# Binding a CheX-like domain from Granulosicoccus

The target is a chemotaxis phosphatase CheX-like domain-containing protein from Granulosicoccus. Its site is a largely helical surface with adjoining loops, which a 71-residue minibinder meets with its first and third helices and a loop. Nothing here rests on binding measurements: all structures and outcomes are computed predictions.

Target sequence: MNYQAPEARALSDMLSMIIGGEAKAKVAPALEGDSPDFVAIYINRDDEVVATCCSKLHTAASLGSALSMIPAGGVKSMEEENQISKMALDNFYEVMNIFSSLLMNDKTEHLRLSEVVRDAGKRLKVDNSEEVIFTLELGNYGAGELVFNFT

Starting binder: NIAVDFLLRLIERAGVGRRELRRYIREIRKFGKGEAKSAKRRRISREFLRVARRILREIIAMKREKRKKKQ

Folding the sequences together gives this model.
Amino acid sequence: MNYQAPEARALSDMLSMIIGGEAKAKVAPALEGDSPDFVAIYINRDDEVVATCCSKLHTAASLGSALSMIPAGGVKSMEEENQISKMALDNFYEVMNIFSSLLMNDKTEHLRLSEVVRDAGKRLKVDNSEEVIFTLELGNYGAGELVFNFT
Amino acid sequence: NIAVDFLLRLIERAGVGRRELRRYIREIRKFGKGEAKSAKRRRISREFLRVARRILREIIAMKREKRKKKQ
């Protein structure tokens, strides 16, 4: 096994920087509700998928909105339309791009973000893959989640 | 302290200009010097978060422009 989920404290600190306030991530045994459908896909140098990071609309829109200082009301509007804005999605892509550094250490092969797609079927599920679920507290944006899968 | 280490790694990987790199590192290290004594109980200060968020936003803007130019 080459990759690992980030430590909860490291992820909490990163989210706090994005939110501009206190945020917290906790490992959870399971996730309730619908499958997260925003999927960040990470590939190795041979273009093989080695990890994915999945989130629901609320989480993707919240992290994307925080970078442009769009308040929680703007996220609510996106949810009512069931659609992330272009600005929030572009920002969320860059957050996922930064997350690649959380997945690597001195022993892992280099990886990079390939794309972010809205398709729950793109989550990495291969034999012996691992999954780590985080529940999030995102300050004024409220609750969220991230699901990491990796080989 | 973990946030300081992570942000420094991010800055190095971002390939920012030499002037921006020195400025970011100087600002960040100012916060790191005092944290070893009470790291277990210390929350990330609001001032550090403000500076860290600004640096993060600048790095993201640079990465976005770099990605657009490759397209």

On the target, Met14, Met17, Ile18, Ile98 and Leu102 form a hydrophobic patch. Around it lie the backbone near Gly20 and Ala66 and a polar edge at Asn91 and Glu94. Each variant mutates the running best and is compared with it.

## The first helix and the hydrophobic patch

The first variant combines p.Leu10Tyr and p.Arg43Lys. Binder Leu10, in helix 1, rests on target Ile98, while Arg43, in the loop, has no stable partner. With these mutations, the modelled complex seems more tightly bound, and both are carried forward. Tyr10 keeps target Ile98, reaches Asn97 and hydrogen-bonds to Glu94, whereas Lys43 only grazes target Arg9. A ring with a polar tip plausibly suits this boundary between nonpolar and polar surface, though the pairing leaves the credit unassigned.

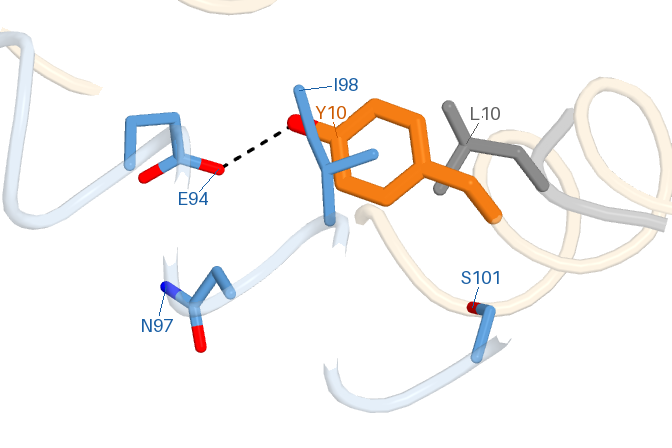
The p.Leu10Tyr site with target Glu94, Asn97, Ile98 and Ser101; in close-ups the old side chain is gray, the new one orange and target residues blue. In every panel, a dashed line is a polar contact in that particular model; the text follows the consensus of the predictions, so the two can differ.

Next come p.Ile2Phe and p.Phe6Ile in helix 1. Both original residues touch target Ala10, and Phe6 also meets Ser101 and Leu102. Predicted binding improves, and this becomes the running best. Phe2 merely brushes target Asp13, while Ile6 sits against Ala10, Met14 and Leu102. Moving the bulk toward the helix's start may ease its fit, but the contacts offer no clear explanation.

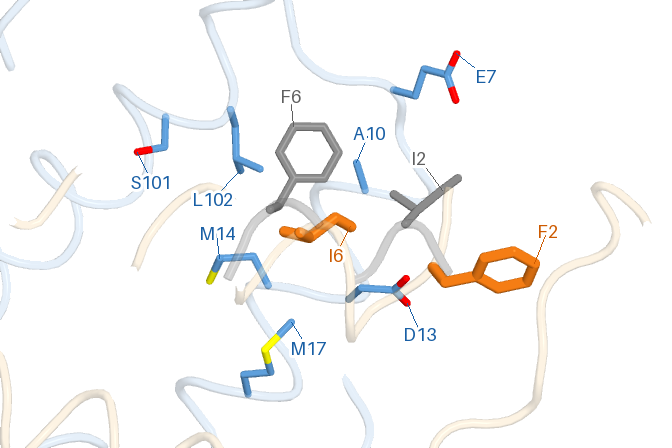
The p.Phe6Ile and p.Ile2Phe sites with target Ala10, Asp13, Met14, Met17, Ser101 and Leu102.

## The third helix and the target backbone

In p.Arg53His, the outgoing helix 3 arginine hydrogen-bonds to the backbone of target Ile19 and Ala66 and lies against Ile19, Gly20 and Met69. The computed effect on binding is favorable, and the mutation is kept. His53 bonds to the backbone of target Ile18 and Ala66 and adds packing against Leu67. As the sole mutation, it earns the credit, perhaps because a compact ring satisfies backbone groups with less flexibility to give up.

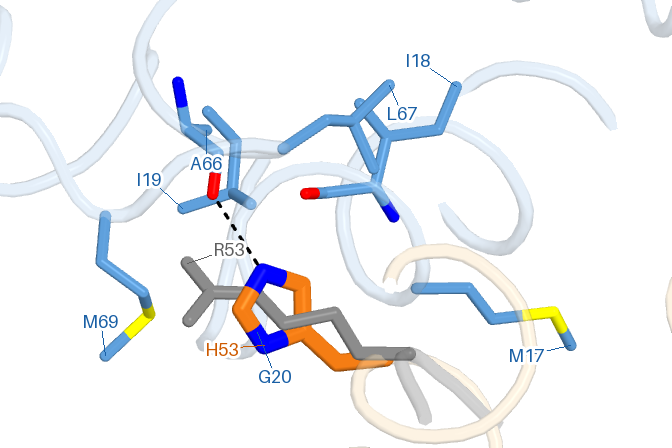
The p.Arg53His site with target Ile18, Ile19, Gly20, Ala66, Leu67 and Met69.

The pair p.Leu56Arg and p.Arg64Leu also falls in helix 3. Leu56 nestles against target Met17, Ile18 and Ile98, and Arg64 hydrogen-bonds to target Asn91. The prediction is a major setback, and the pair is dropped. The binder can no longer be placed reliably, so there are no new contacts to read. Driving a charge into the hydrophobic patch is the likeliest cause.

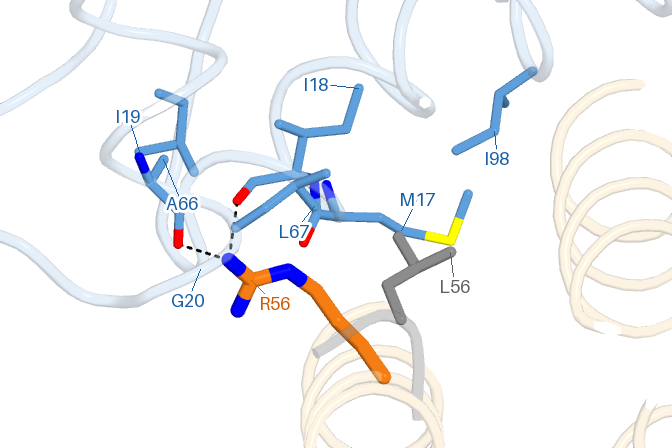
The p.Leu56Arg site with target Met17, Ile18, Leu67 and Ile98.

The loop mutation p.Arg41Gln replaces a residue with no lasting target contact. It likely makes the binder neither tighter nor looser, so Arg41 stays. Gln41 scarcely reaches target Arg9, and this position seems too peripheral to matter much.

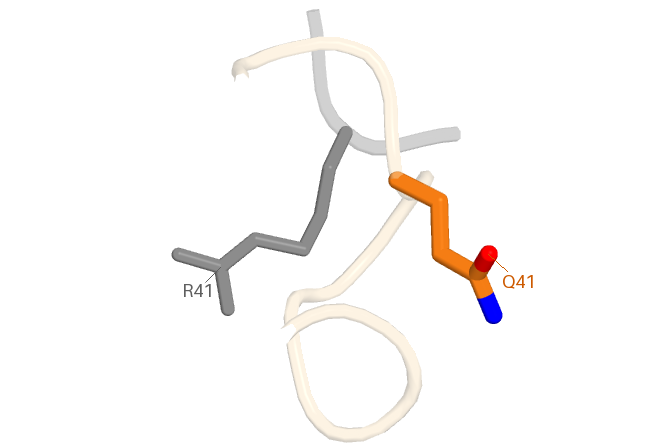
The p.Arg41Gln site, with no target residue close enough to draw.

With p.Ala3Leu and p.His53Gln, the variant changes a helix 1 alanine beside target Asp13 and the histidine bonded to the target backbone. The pair likely disfavors complex formation and is set aside. Leu3 spreads onto target Met14 and Met17. Gln53 still bonds to backbone but gives up packing on target Ile19, Leu67 and Met69. The ring's packing may be missed, or the leucine may crowd the interface.

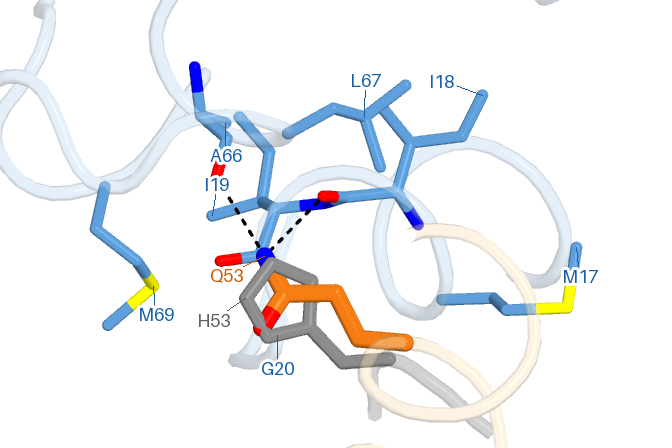
The p.His53Gln site with target Ile18, Ile19, Gly20, Ala66, Leu67 and Met69.

## The loop, the polar edge and outlying positions

Another variant joins p.Ile44Pro, at a loop residue touching target Asp13, with p.Arg64Val, at the helix 3 partner of target Asn91. The complex is predicted to be more tightly bound, and both mutations are retained. Pro44 keeps the Asp13 contact, Val64 leans on target Asp90, and binder His53 gains a bond to the backbone of target Gly20. Proline may steady the loop, though neither mutation is isolated. Arg64 appears dispensable, which strengthens the suspicion that Arg56 caused the earlier setback.

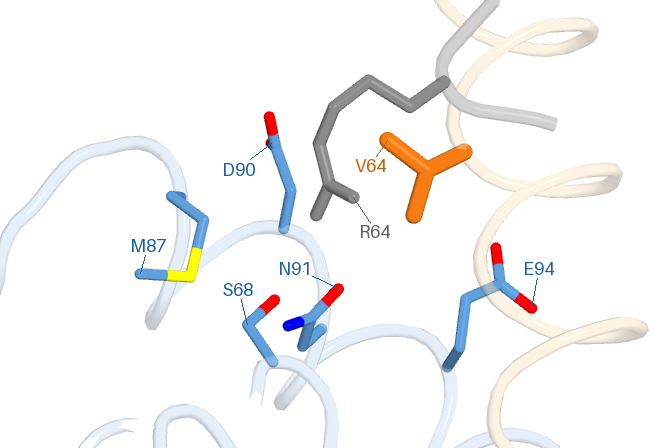
The p.Arg64Val site with target Asp90, Asn91 and Glu94.

The mutation p.Glu20Lys reverses a helix 2 charge that has no regular contact with the target. Computed binding is essentially unaffected, and Glu20 remains. Lys20 finds no partner either, as expected away from the interface.

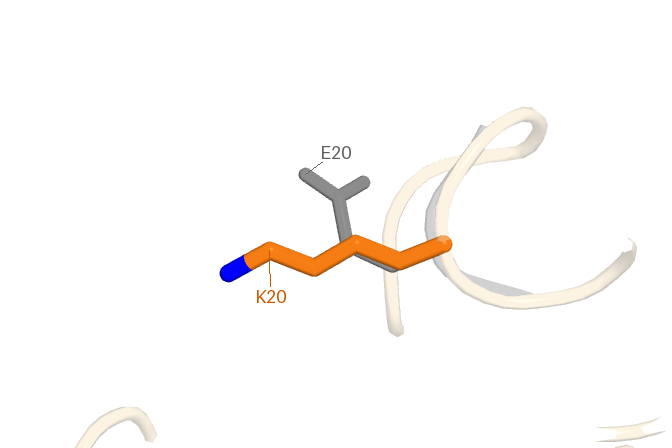
The p.Glu20Lys site, with no target residue near enough to show.

Now p.Leu7Pro is paired with p.Lys63Glu. Leu7, in helix 1, touches target Met17, and Lys63, in helix 3, forms a salt bridge with target Glu94. The predicted effect is strongly unfavorable, and neither is kept. Pro7 still meets Met17, but proline lacks the amide hydrogen needed within a helix, and Glu63 sets a negative charge beside Glu94. Either could account for the loss.

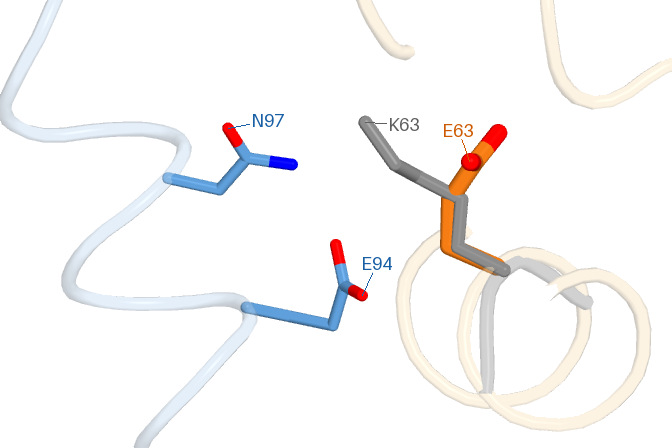
The p.Lys63Glu site with target Glu94 and Asn97.

The pair p.Arg9Trp and p.Met62Glu alters residues in helices 1 and 3 that do not consistently touch the target. In the model this is a neutral change, and it is not adopted. Trp9 reaches target Ser101, Glu62 has no steady partner, and binder Lys63 loses its salt bridge to target Glu94. Either the gain and loss cancel or both are small.

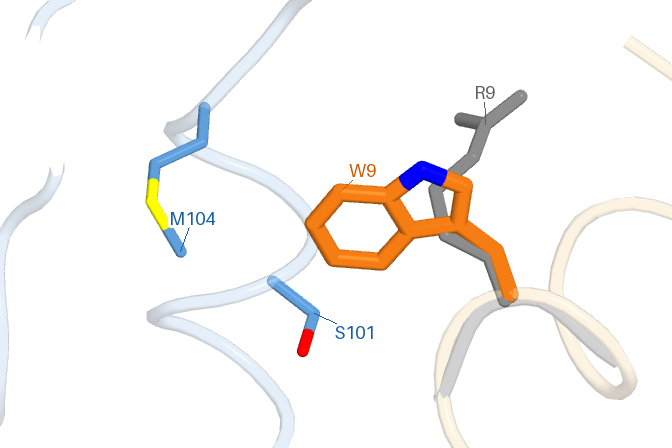
The p.Arg9Trp site with target Ser101 and Met104.

Then p.Arg9Trp returns with p.Arg57Ile. Binder Arg57, in helix 3, bonds to the backbone of target Leu67 and lies along Leu67 and Met69. The binder is likely no tighter or looser, and the running best stands. Trp9 again meets Ser101, and Ile57 keeps the packing without the hydrogen bond, although binder His53 loses some contacts. Packing may be the main job of position 57.

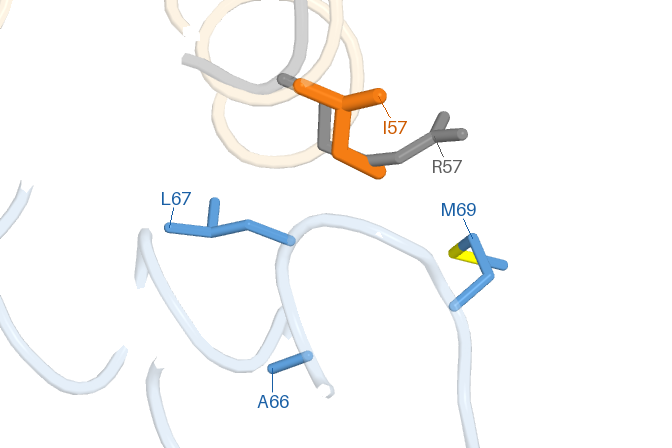
The p.Arg57Ile site with target Ala66, Leu67 and Met69.

On its own, p.Arg9Trp again replaces the unengaged binder arginine. It likely leaves complex formation unaffected and is not kept. Touching the small, polar target Ser101 seems to offer tryptophan little, which suggests that its two earlier companions are roughly neutral too.

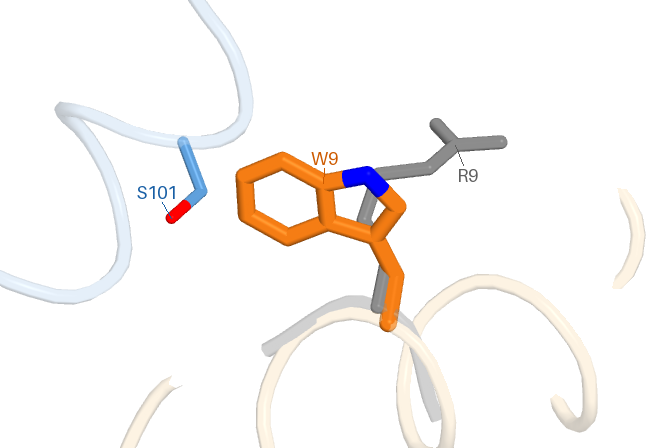
The p.Arg9Trp site with target Ser101.

## Along the face of the third helix

The next variant carries p.Phe48Lys and p.Ile60Leu. Phe48 rests on target Met17, while Ile60 contacts target Leu67, Asn91 and Glu94. The modelled complex seems much more loosely bound, and the pair is discarded. Leu60 keeps the same partners, but Lys48 loses steady contact. Removing an aromatic group beside Met17, which might also support the binder's fold, is the more plausible cause, though leucine's shape could contribute.

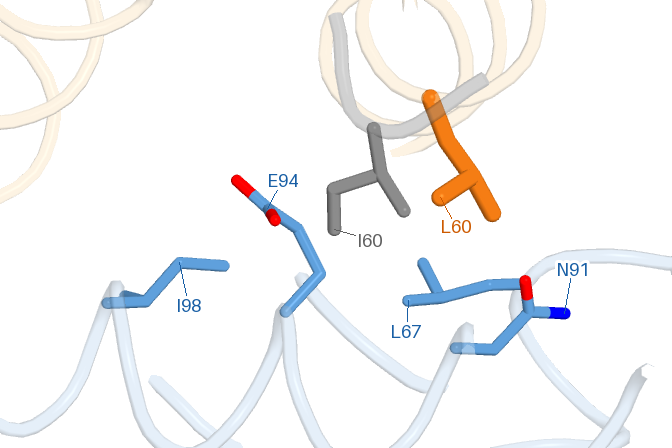
The p.Ile60Leu site with target Leu67, Asn91, Glu94 and Ile98.

The mutations p.Lys43Tyr and p.Ile60Asn replace the loop lysine, now salt-bridged to target Glu22, and that same isoleucine. Predicted binding is about unchanged, and neither is adopted. Tyr43 lies against Glu22, while Asn60 keeps the isoleucine's partners and hydrogen-bonds to target Asn91. These partly polar surroundings seem to accept a polar residue. Binder Phe48 also loses target Met17 here, so that contact alone may not explain the preceding result.

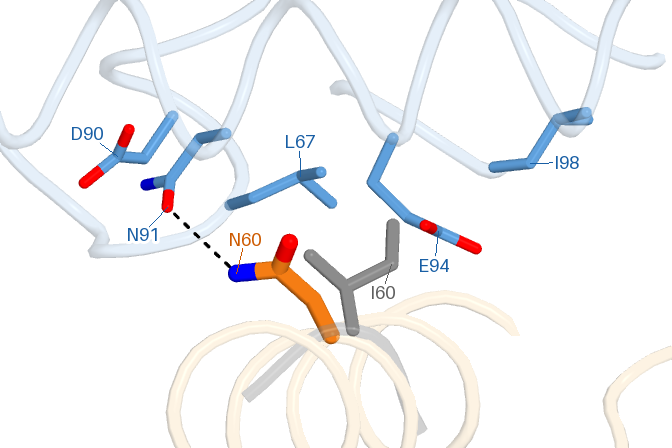
The p.Ile60Asn site with target Leu67, Asp90, Asn91, Glu94 and Ile98.

Next are p.His53Tyr and p.Arg67Met. His53 now bonds to the backbone of target Met17, Ile18, Gly20 and Ala66, and binder Arg67 forms salt bridges with target Asp90 and Glu94. The computed verdict is strongly unfavorable, and both are dropped. Tyr53 retains only the Ala66 bond, and Met67 simply touches Asp90. Polar interactions disappear at both places, so either mutation may be responsible.

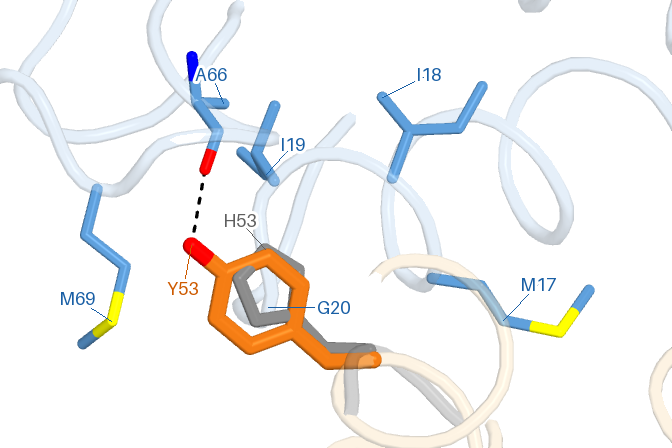
The p.His53Tyr site with target Met17, Ile18, Ile19, Gly20, Ala66 and Met69.

In p.Leu49Phe with p.Arg57Gln, the leucine starts against target Ser16, Met17 and Gly21, and the arginine against target Leu67 and Met69. The prediction is a setback, so the running best stays. Gln57 preserves the arginine's contacts, including its backbone bond. Phe49 loses Gly21, and binder Pro44 leaves target Asp13. Since position 57 also tolerates isoleucine, the bulkier ring at 49 is the likelier cause.

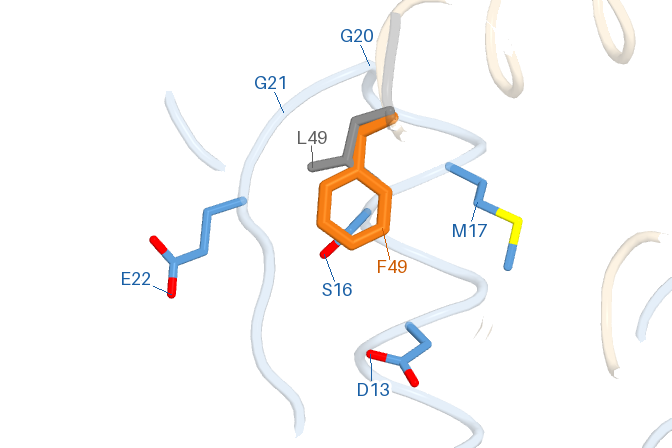
The p.Leu49Phe site with target Asp13, Ser16, Met17, Gly21 and Glu22.

The single mutation p.Ile60Thr shrinks the residue facing target Leu67, Asn91 and Glu94. It likely neither tightens nor loosens binding, and Ile60 is retained. Thr60 keeps those partners, again suggesting that this position need not be strictly hydrophobic.

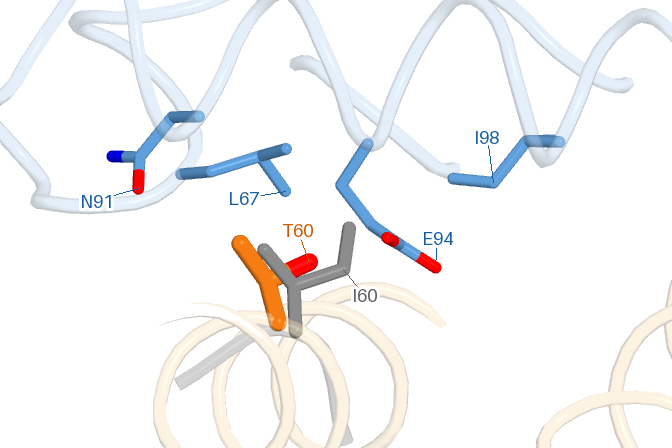
The p.Ile60Thr site with target Leu67, Asn91, Glu94 and Ile98.

The pair p.Leu49Arg and p.Arg67Lys replaces the leucine over target Ser16, Met17 and Gly21 and the arginine bridging target Asp90 and Glu94. It likely disfavors complex formation and is not kept. Arg49 loses Met17, while Lys67 forfeits the salt bridges and only skims target Tyr93. Both losses could matter, and positive charge alone does not appear to reproduce arginine's contacts.

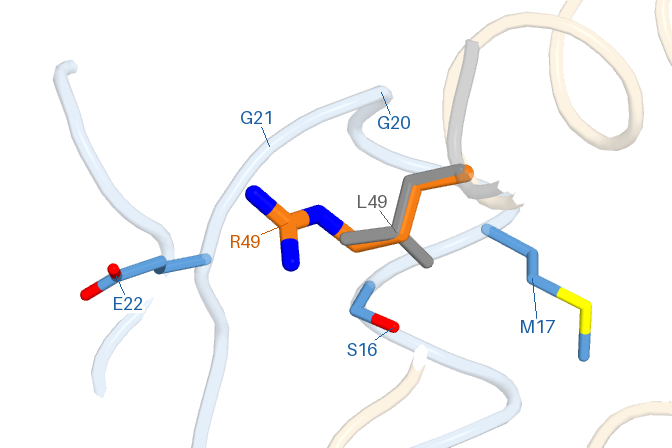
The p.Leu49Arg site with target Ser16, Met17, Gly20, Gly21 and Glu22.

## The first helix and loop revisited

In p.Ile6Phe with p.Arg42Tyr, Ile6 starts against target Ala10 and Met17, and the loop's Arg42 lies near the like-charged target Arg9. The complex is predicted to be just as tightly bound, so neither is adopted. Phe6 contacts target Met14, Ile98, Ser101 and Leu102, while Tyr42 removes the charge but hardly touches Arg9. Position 6 seems to accept either hydrophobic residue, which cautions against crediting Ile6 for the earlier gain.

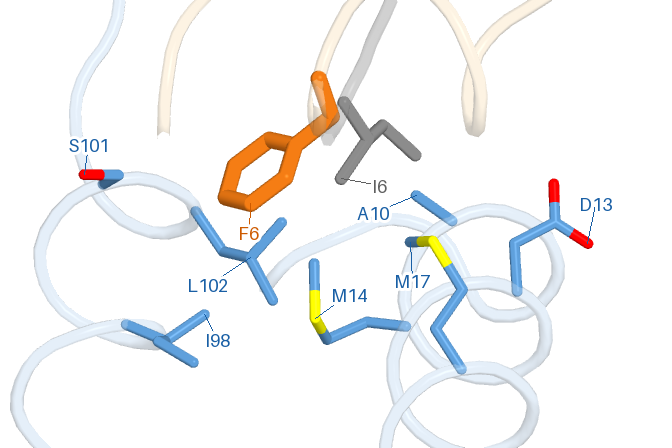
The p.Ile6Phe site with target Ala10, Met14, Met17, Ile98, Ser101 and Leu102.

## What the target wants

The overall best is the seventh variant, carrying p.Ile2Phe, p.Phe6Ile, p.Leu10Tyr, p.Arg43Lys, p.Ile44Pro, p.Arg53His and p.Arg64Val. It is predicted to bind far better than the starting design, with a confidently modelled interface.

Final binder: NFAVDILLRYIERAGVGRRELRRYIREIRKFGKGEAKSAKRRKPSREFLRVAHRILREIIAMKVEKRKKKQ

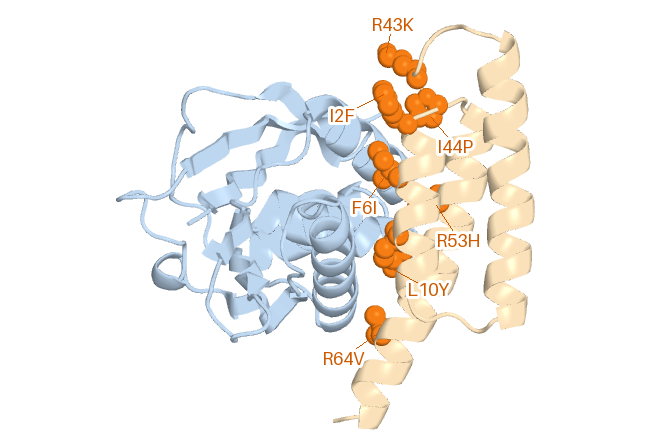
The whole final complex, with the target pale blue, the binder pale orange and side chains that differ from the start as orange spheres.

The predictions favor hydrophobic cover around target Met17, Ile18 and Ile98, supplied by binder Ile6, Leu7, Tyr10, Phe48, Leu49, Ala52 and Leu56. They favor histidine at binder position 53, where a compact ring both packs and bonds to the target backbone. Toward target Asp90 and Glu94, they favor keeping the positive charges of binder Lys63 and especially Arg67. The binder's Pro44 and Val64 are favored as a pair, while its positions 9, 20, 41, 57, 60 and 62 tolerate at least some change.

The modelled results argue against charges at binder positions 48, 49 and 56, larger rings at 49 and 53, proline within helix 1, and an acidic residue facing target Glu94. Each of these warnings comes from paired mutations, so each remains an inference.